Biochemist: What surface does this binder cover on its target, a bacterial phosphoenolpyruvate--glycerone phosphotransferase?

Structural biologist: A mostly helical face and its neighbouring loops, with both hydrophobic and charged side chains. The structures, and whether each change helps or hurts binding, are computed predictions that no measurement has checked.

Biochemist: The target sequence is: MEISGLLKAMSKIADVIKENRDYLVELDARSGDGDLGISMDAGFTAVVKYLEGSEEKDLGKALMRCSAAFNEAAPSTMGTIVSFGLMGMAKSLRGKTSADMADVAAAMDAGVALIMEKAKSKPGEKTILDALHPAVEALKASDPKDKAKALENAFKAAEAGMESTKAMRSVHGRAAYYGEKSIGSVDGGAVVGKLIFQALAG

The starting minibinder, 77 residues long, is: SMRERIERALERLRRAAGDNFGEPDVQAGFVALYLAQLYAEMIEGDPEYRERFSRPFDKLVEEAERVIEELERAARQ

The two are predicted to dock like this:
């Protein structure tokens, strides 16, 4: 994967997020601020716009600029969490003009790790991590020479992780703080995480 | 001075939050400052990042300061 591949991947993610924007808004309206779909659409759109206009060839430098673009366009808590993920990937890919699937898996692992550290969160707490963490673990466990299968495995793991949030009680955010009921519904952030891997697999 | 600005903002936010540490607006302020810390670390290590990330750093701190001011105003009521 080179810069053109990064742009292609981010464009696919932005398209899938835009297609699901209203659904994400609906999910967030009961237990959050109601801005999830709007924030994710704005953030990924800004990333695509940056990459389309960029001459940068260093994947890490480009991802650092993607992190900034995302945060500027989506200054919400979830937008900042996605920006942590992009920054972790940037640190892992700094100095590289191309990345194979093993490099991508390591970068995504670094992204998940930075989210966990900076957001003080872990899998099982009804967040985007419940999709991202199992997806990245599946990607790391897959044969990197079979990219299509590796991404399919990651998407299936993200989907299962997202579904598992239905049985979880929120630990973070509005629902948890105000004592609002959260068990029985899927986490909107976990849906975003699943949609990211859905886009990458398709 | 970037570190001093972040440290001051963190202390103000912690103080303004009081017992409401888990409140969503308070958490939004903390995560903004944590991202600002990462940008400051990158800027200190490389002059190229200083030019590119100083404005994003300022915006993150300003966002957190806005949250702090809202909390401090509410506490005076």

Each variant alters the template, meaning the best binder so far. What happens with E23->D, in a loop?

Structural biologist: It ranks better and becomes the template. The starting binder has no reliable placement, whereas this one docks with D23 against target Y177. The shorter side chain keeps its charge, but that contact alone hardly explains the gain.

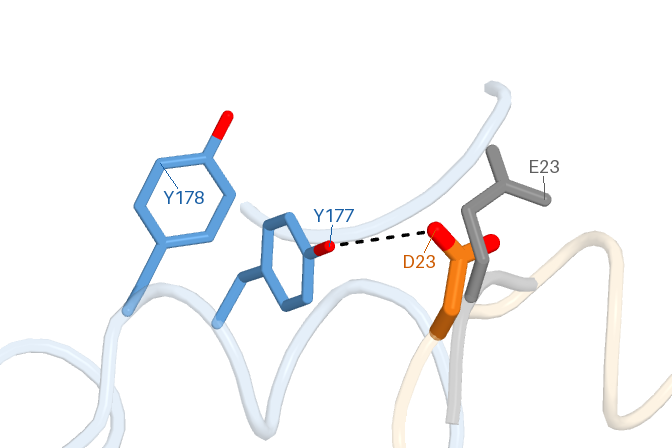
E23->D beside target Y177 and Y178, with the old side chain gray, the new one orange and target residues blue. Only one of the repeated predictions is pictured each time, with dashes for its possible hydrogen bonds; some don't hold up in repeat predictions, and the text doesn't count them.

Biochemist: What about L35->K + L38->M, in helix 2?

Structural biologist: Predicted binding is weaker, and the placement becomes uncertain. Both leucines lie against target F84 and M87 in the template. Burying a lysine there is probably costly, though either replacement could contribute.

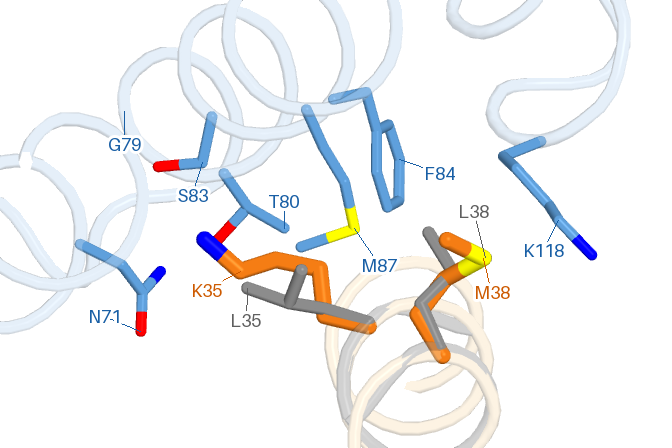
L35->K + L38->M, overlaid on the template's pose, near target T80, F84, M87 and K118.

Biochemist: And Q37->R + P56->K, in helices 2 and 3?

Structural biologist: That ranks far worse, with no dependable docking. Binder Q37 hydrogen-bonds to target K118, while binder P56 only grazes target E72. Arginine may repel that lysine, but its effect isn't isolated.

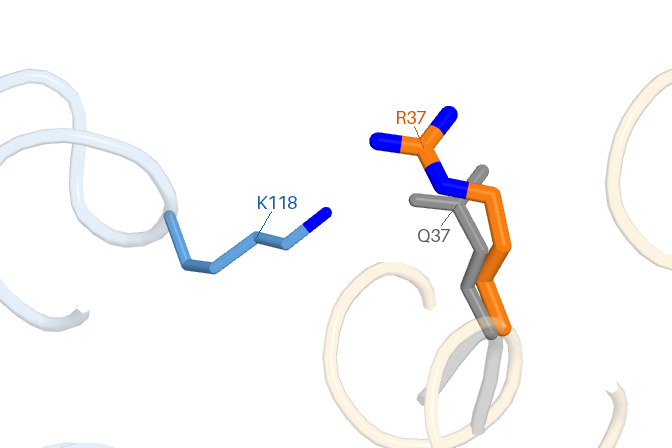
Q37->R, overlaid on the template's pose, beside target K118.

Biochemist: How does M42->W + Y49->L fare?

Structural biologist: Predicted affinity increases, so both enter the template. In helix 2, M42 touches target M64, while tryptophan also reaches G60, M87, A90, K91 and R94. In helix 3, leucine gives up tyrosine's faint contact with target K61 and M64. Binder Y39 also gains hydrogen bonds to target S67. The broader packing may help, but neither replacement can take sole credit.

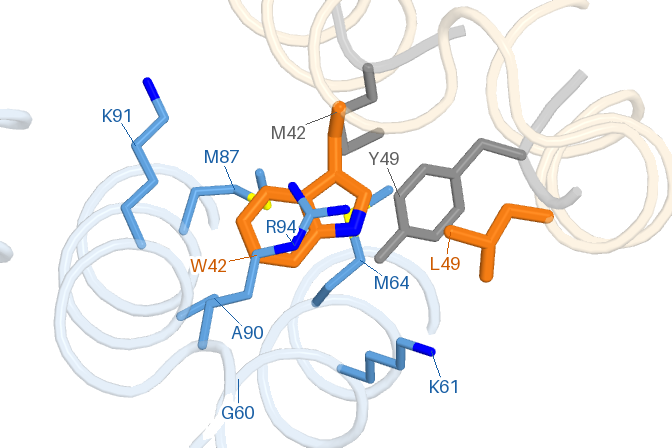
M42->W + Y49->L near target K61, M64, M87, K91 and R94.

Biochemist: What of Y34->S + Y39->Q, in helix 2?

Structural biologist: By the model, it is far less likely to bind, and it has no clear placement. Binder Y34 rests on target F84 and K118, while binder Y39 hydrogen-bonds to target S67 and A68 and lies against M87. Smaller polar groups presumably cannot replace the rings' packing.

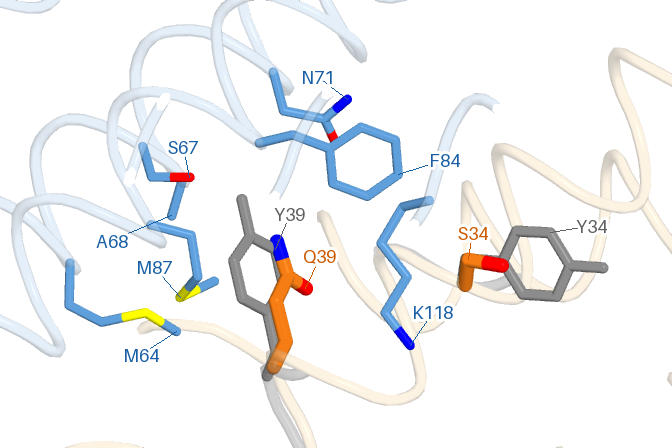
Y34->S + Y39->Q with target S67, A68, F84, M87 and K118.

Biochemist: And R55->Y, in helix 3?

Structural biologist: It ranks about the same, so the template keeps R55. A salt bridge to target E72 gives way to packing on A68 and a hydrogen bond to N71. These and the shifts elsewhere seem to cancel out.

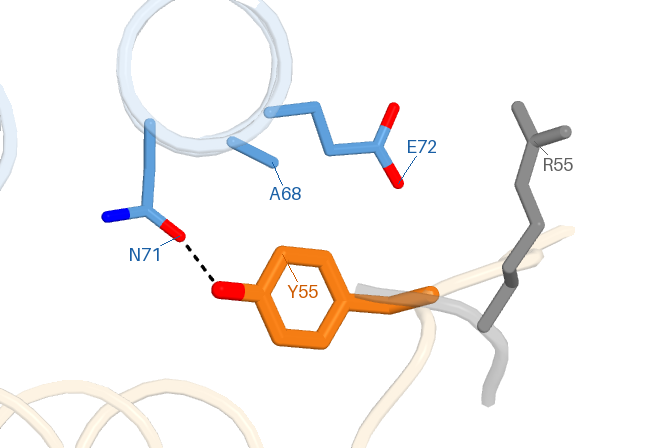
R55->Y beside target A68, N71 and E72.

Biochemist: What does Y34->L do alone?

Structural biologist: Predicted affinity decreases sharply, and no convincing complex forms. Leucine is hydrophobic, but target F84 and the long side chain of K118 apparently need the reach and flat face of tyrosine.

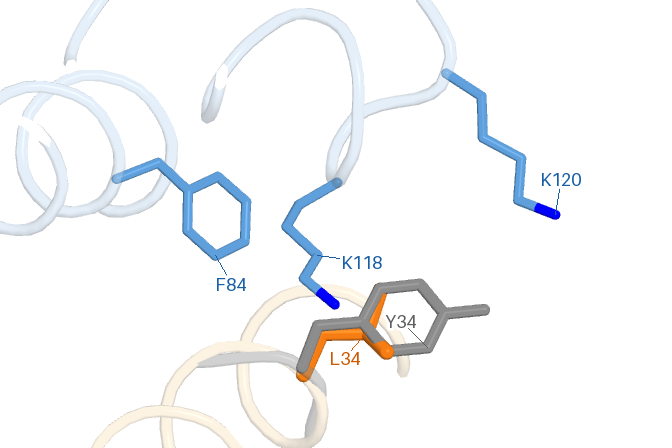
Y34->L with target F84, K118 and K120.

Biochemist: And L38->M by itself?

Structural biologist: It ranks worse. Methionine keeps leucine's contacts with target F84, L114 and K118 and adds M87, while binder D23 leaves target Y177. The local contacts don't explain the drop, though a more flexible side chain may cost more to hold still.

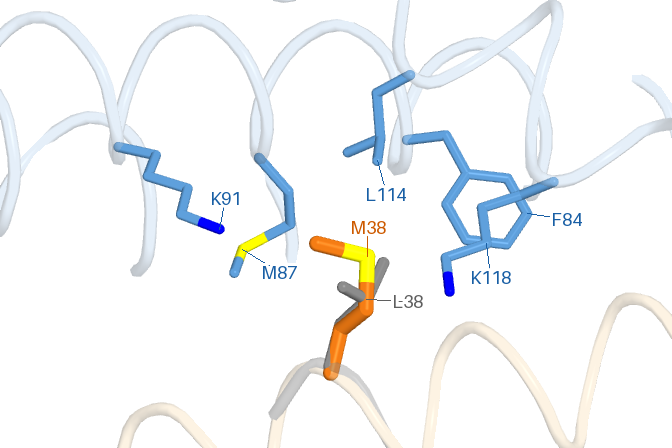
L38->M among target F84, M87, L114 and K118.

Biochemist: How about P24->T, at the start of helix 2?

Structural biologist: Predicted binding is weaker. Proline nestles against target G173, R174 and Y177, whereas threonine merely brushes R174. Binder D23 and R55 also lose their partners, target Y177 and E72. The rigid ring probably supplies packing and steadies the adjoining loop.

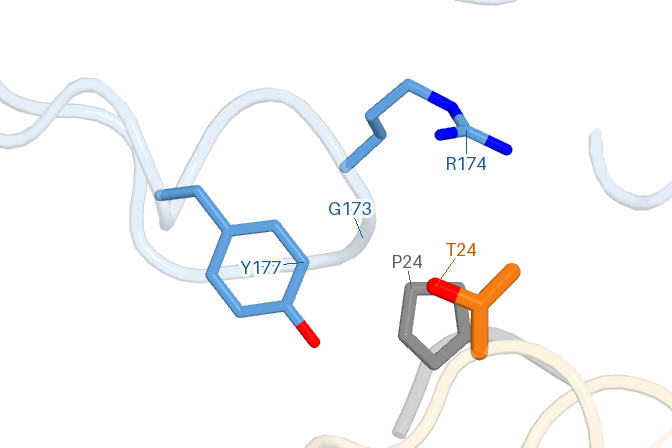
P24->T near target G173, R174 and Y177.

Biochemist: What follows from L35->Y?

Structural biologist: It ranks far worse. Tyrosine retains leucine's contacts with target N71, T80, S83 and F84, adds M87, and hydrogen-bonds to S67 and A68. However, binder Y39 loses its hold on target S67. The larger ring seems to displace its neighbour, so new bonds need not bring a net gain.

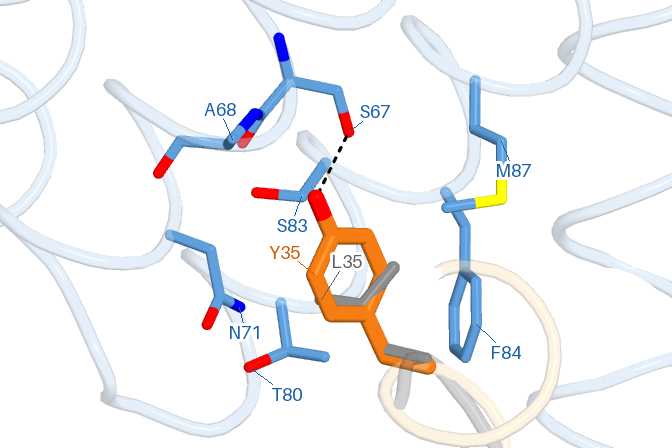
L35->Y with target S67, A68, N71, T80 and F84.

Biochemist: And V31->L + W42->A, both in helix 2?

Structural biologist: Predicted binding is much weaker, with no settled pose. Binder V31 fits against target T80 and F84, where leucine may be too bulky. Alanine removes the ring spanning target M64, M87 and K91. Either could be responsible.

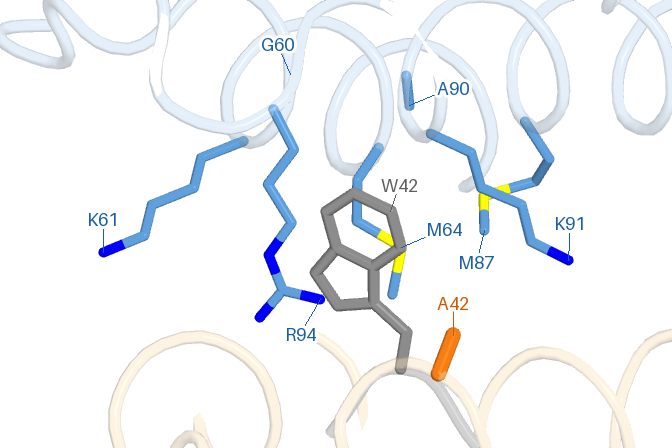
W42->A, overlaid on the template's pose, near target M64, M87, K91 and R94.

Biochemist: What about L38->K + Y39->W?

Structural biologist: The model finds it far less likely to bind and cannot place it reliably. Lysine would bring charge to leucine's niche between target F84, L114 and K118. Tryptophan is bulkier than tyrosine and lacks its hydroxyl for bonding to target S67. Both are plausible causes.

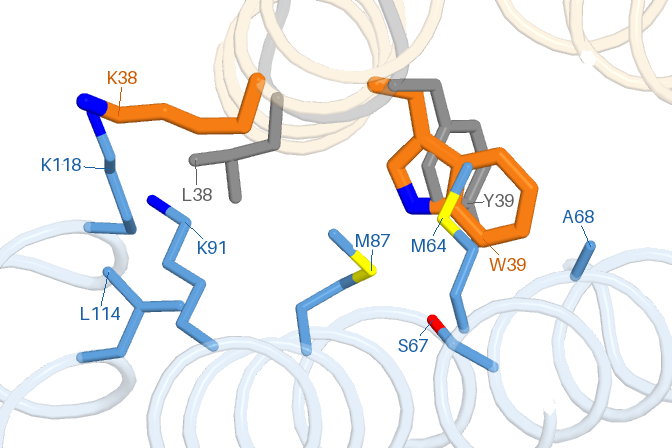
L38->K + Y39->W, overlaid on the template's pose, with target S67, A68, L114 and K118.

Biochemist: How does L38->Y + E63->V compare?

Structural biologist: It ranks far worse, and docking becomes uncertain. Binder E63, in helix 3, has no lasting target contact, so I suspect tyrosine crowds the space by target F84 and L114. The pair cannot prove that.

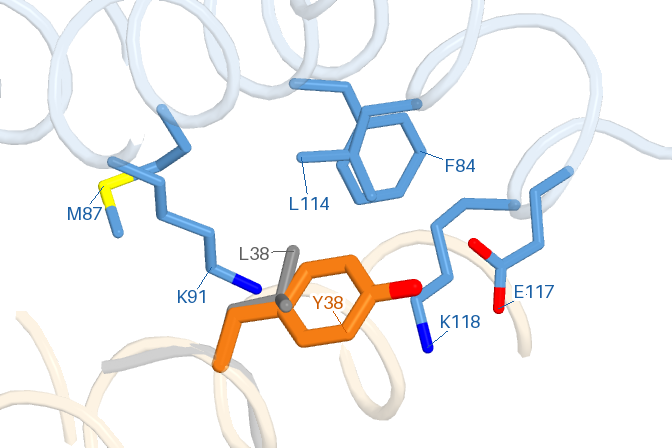
L38->Y, overlaid on the template's pose, among target F84, M87, L114 and K118.

Biochemist: And F53->W, in helix 3?

Structural biologist: Predicted affinity decreases. Phenylalanine covers target M64, R65 and A68, but tryptophan keeps only M64, and binder D23 slips off target Y177. The bigger ring appears to fit less well.

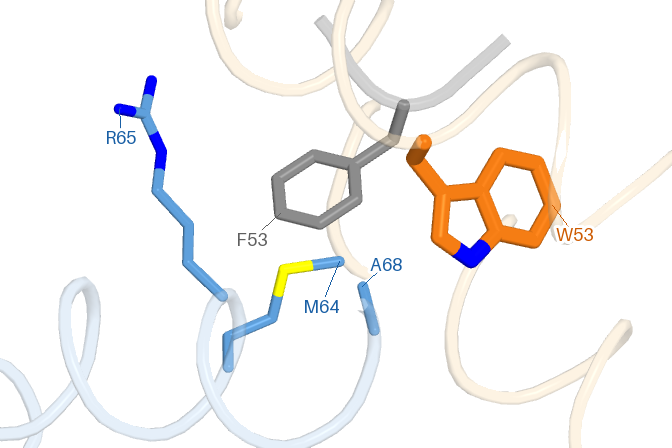
F53->W beside target M64, R65 and A68.

Biochemist: What happens with L35->F + Y39->E?

Structural biologist: Predicted binding is far weaker, without a trustworthy pose. Phenylalanine may overfill leucine's place by target T80 and S83, while glutamate would replace tyrosine's ring with a charge near target A68 and M87. Their effects can't be separated.

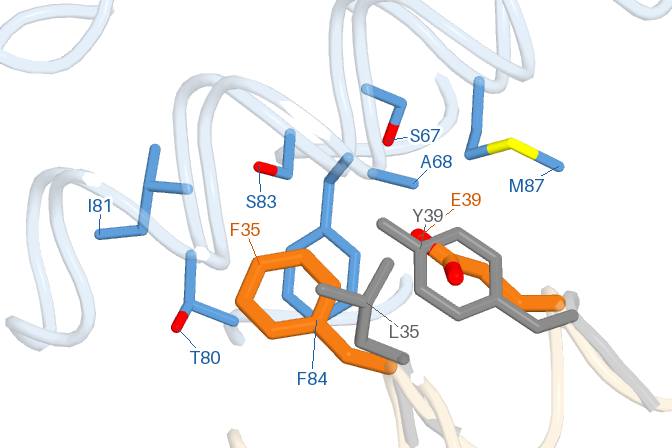
L35->F + Y39->E, overlaid on the template's pose, near target S67, T80, F84 and M87.

Biochemist: And E63->R?

Structural biologist: It ranks far better and becomes the template. Where glutamate has no steady partner, arginine hydrogen-bonds to target N71 and the backbone of P75, and lies against that proline. Binder K59 gains a salt bridge to target E72, and the backbone of binder W42 bonds to target R94. Arginine's reach and hydrogen-bond donors likely suit this polar edge, as does its positive charge near target E72.

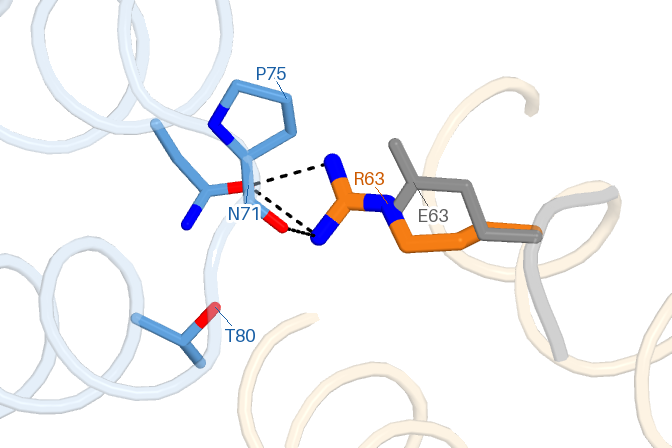
E63->R with target N71, P75 and T80.

Biochemist: What about D23->E + W42->M, which restores two starting residues?

Structural biologist: Predicted affinity increases, and both are carried forward. In this template D23 has no stable contact, whereas the longer E23 reaches target Y177 and hydrogen-bonds to Y178. Methionine loses target G60 and K61 but keeps M64, M87, A90, K91 and the backbone bond to R94. Binder D46 gains salt bridges to target K61 and R94, perhaps given room by the smaller side chain. Neither replacement is isolated, but a residue's value seems to depend on the rest of the interface.

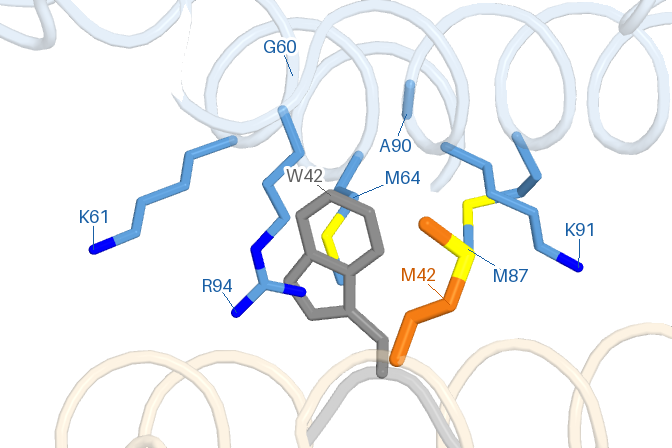
W42->M among target K61, M64, M87, K91 and R94.

Biochemist: And D46->Q, in the loop after helix 2?

Structural biologist: It ranks worse, so D46 stays. Neutral glutamine only skims target K61 and R94, and binder M42 loses its backbone bond to the latter. A new salt bridge from binder E48 to target K61 apparently fails to make up for the missing charge.

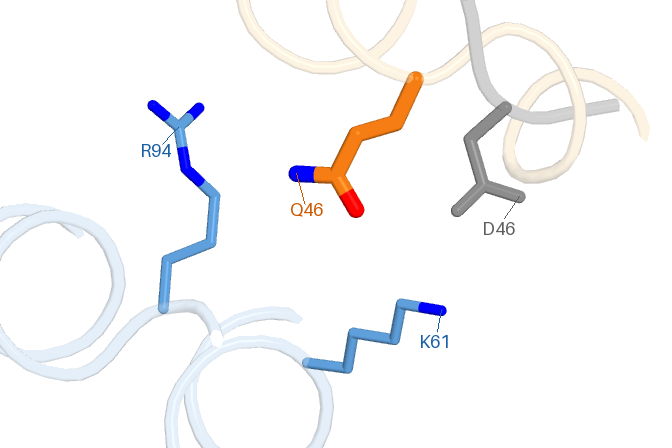
D46->Q beside target K61 and R94.

Biochemist: Which design ranks best overall?

Structural biologist: The current template, which ranks far better than the start and has a confidently predicted interface. It differs from the start only by Y49->L + E63->R, with L49 now resting on target K61 and M64. Its sequence is: SMRERIERALERLRRAAGDNFGEPDVQAGFVALYLAQLYAEMIEGDPELRERFSRPFDKLVERAERVIEELERAARQ

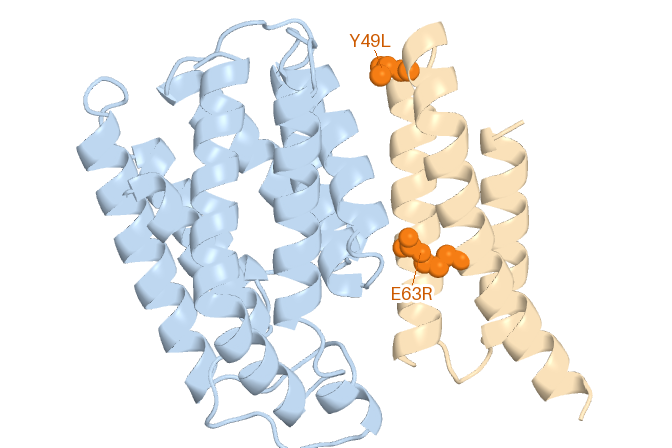
The whole final complex, with the target pale blue, the binder pale orange and side chains that differ from the start as orange spheres.

Biochemist: So what does this target want from a binder?

Structural biologist: The predictions favor a closely fitted helix over target T80, F84 and M87. On the binder, that means compact hydrophobic V31, L35 and L38, an aromatic Y34, and Y39 hydrogen-bonding to target S67 and A68. Binder M42 and F53 cover target M64, and tryptophan is also accommodated at 42. The evidence for 31, 39 and 42 comes only from paired replacements.

Around that core, the predictions favor binder P24 and E23 by target Y177 and Y178, an acidic binder D46 between target K61 and R94, and a long, basic binder R63 reaching target N71 and P75. They argue against putting charges in the core, crowding binder positions 35, 38 or 53 with larger rings, stripping the ring from 34 or 24, and neutralizing 46.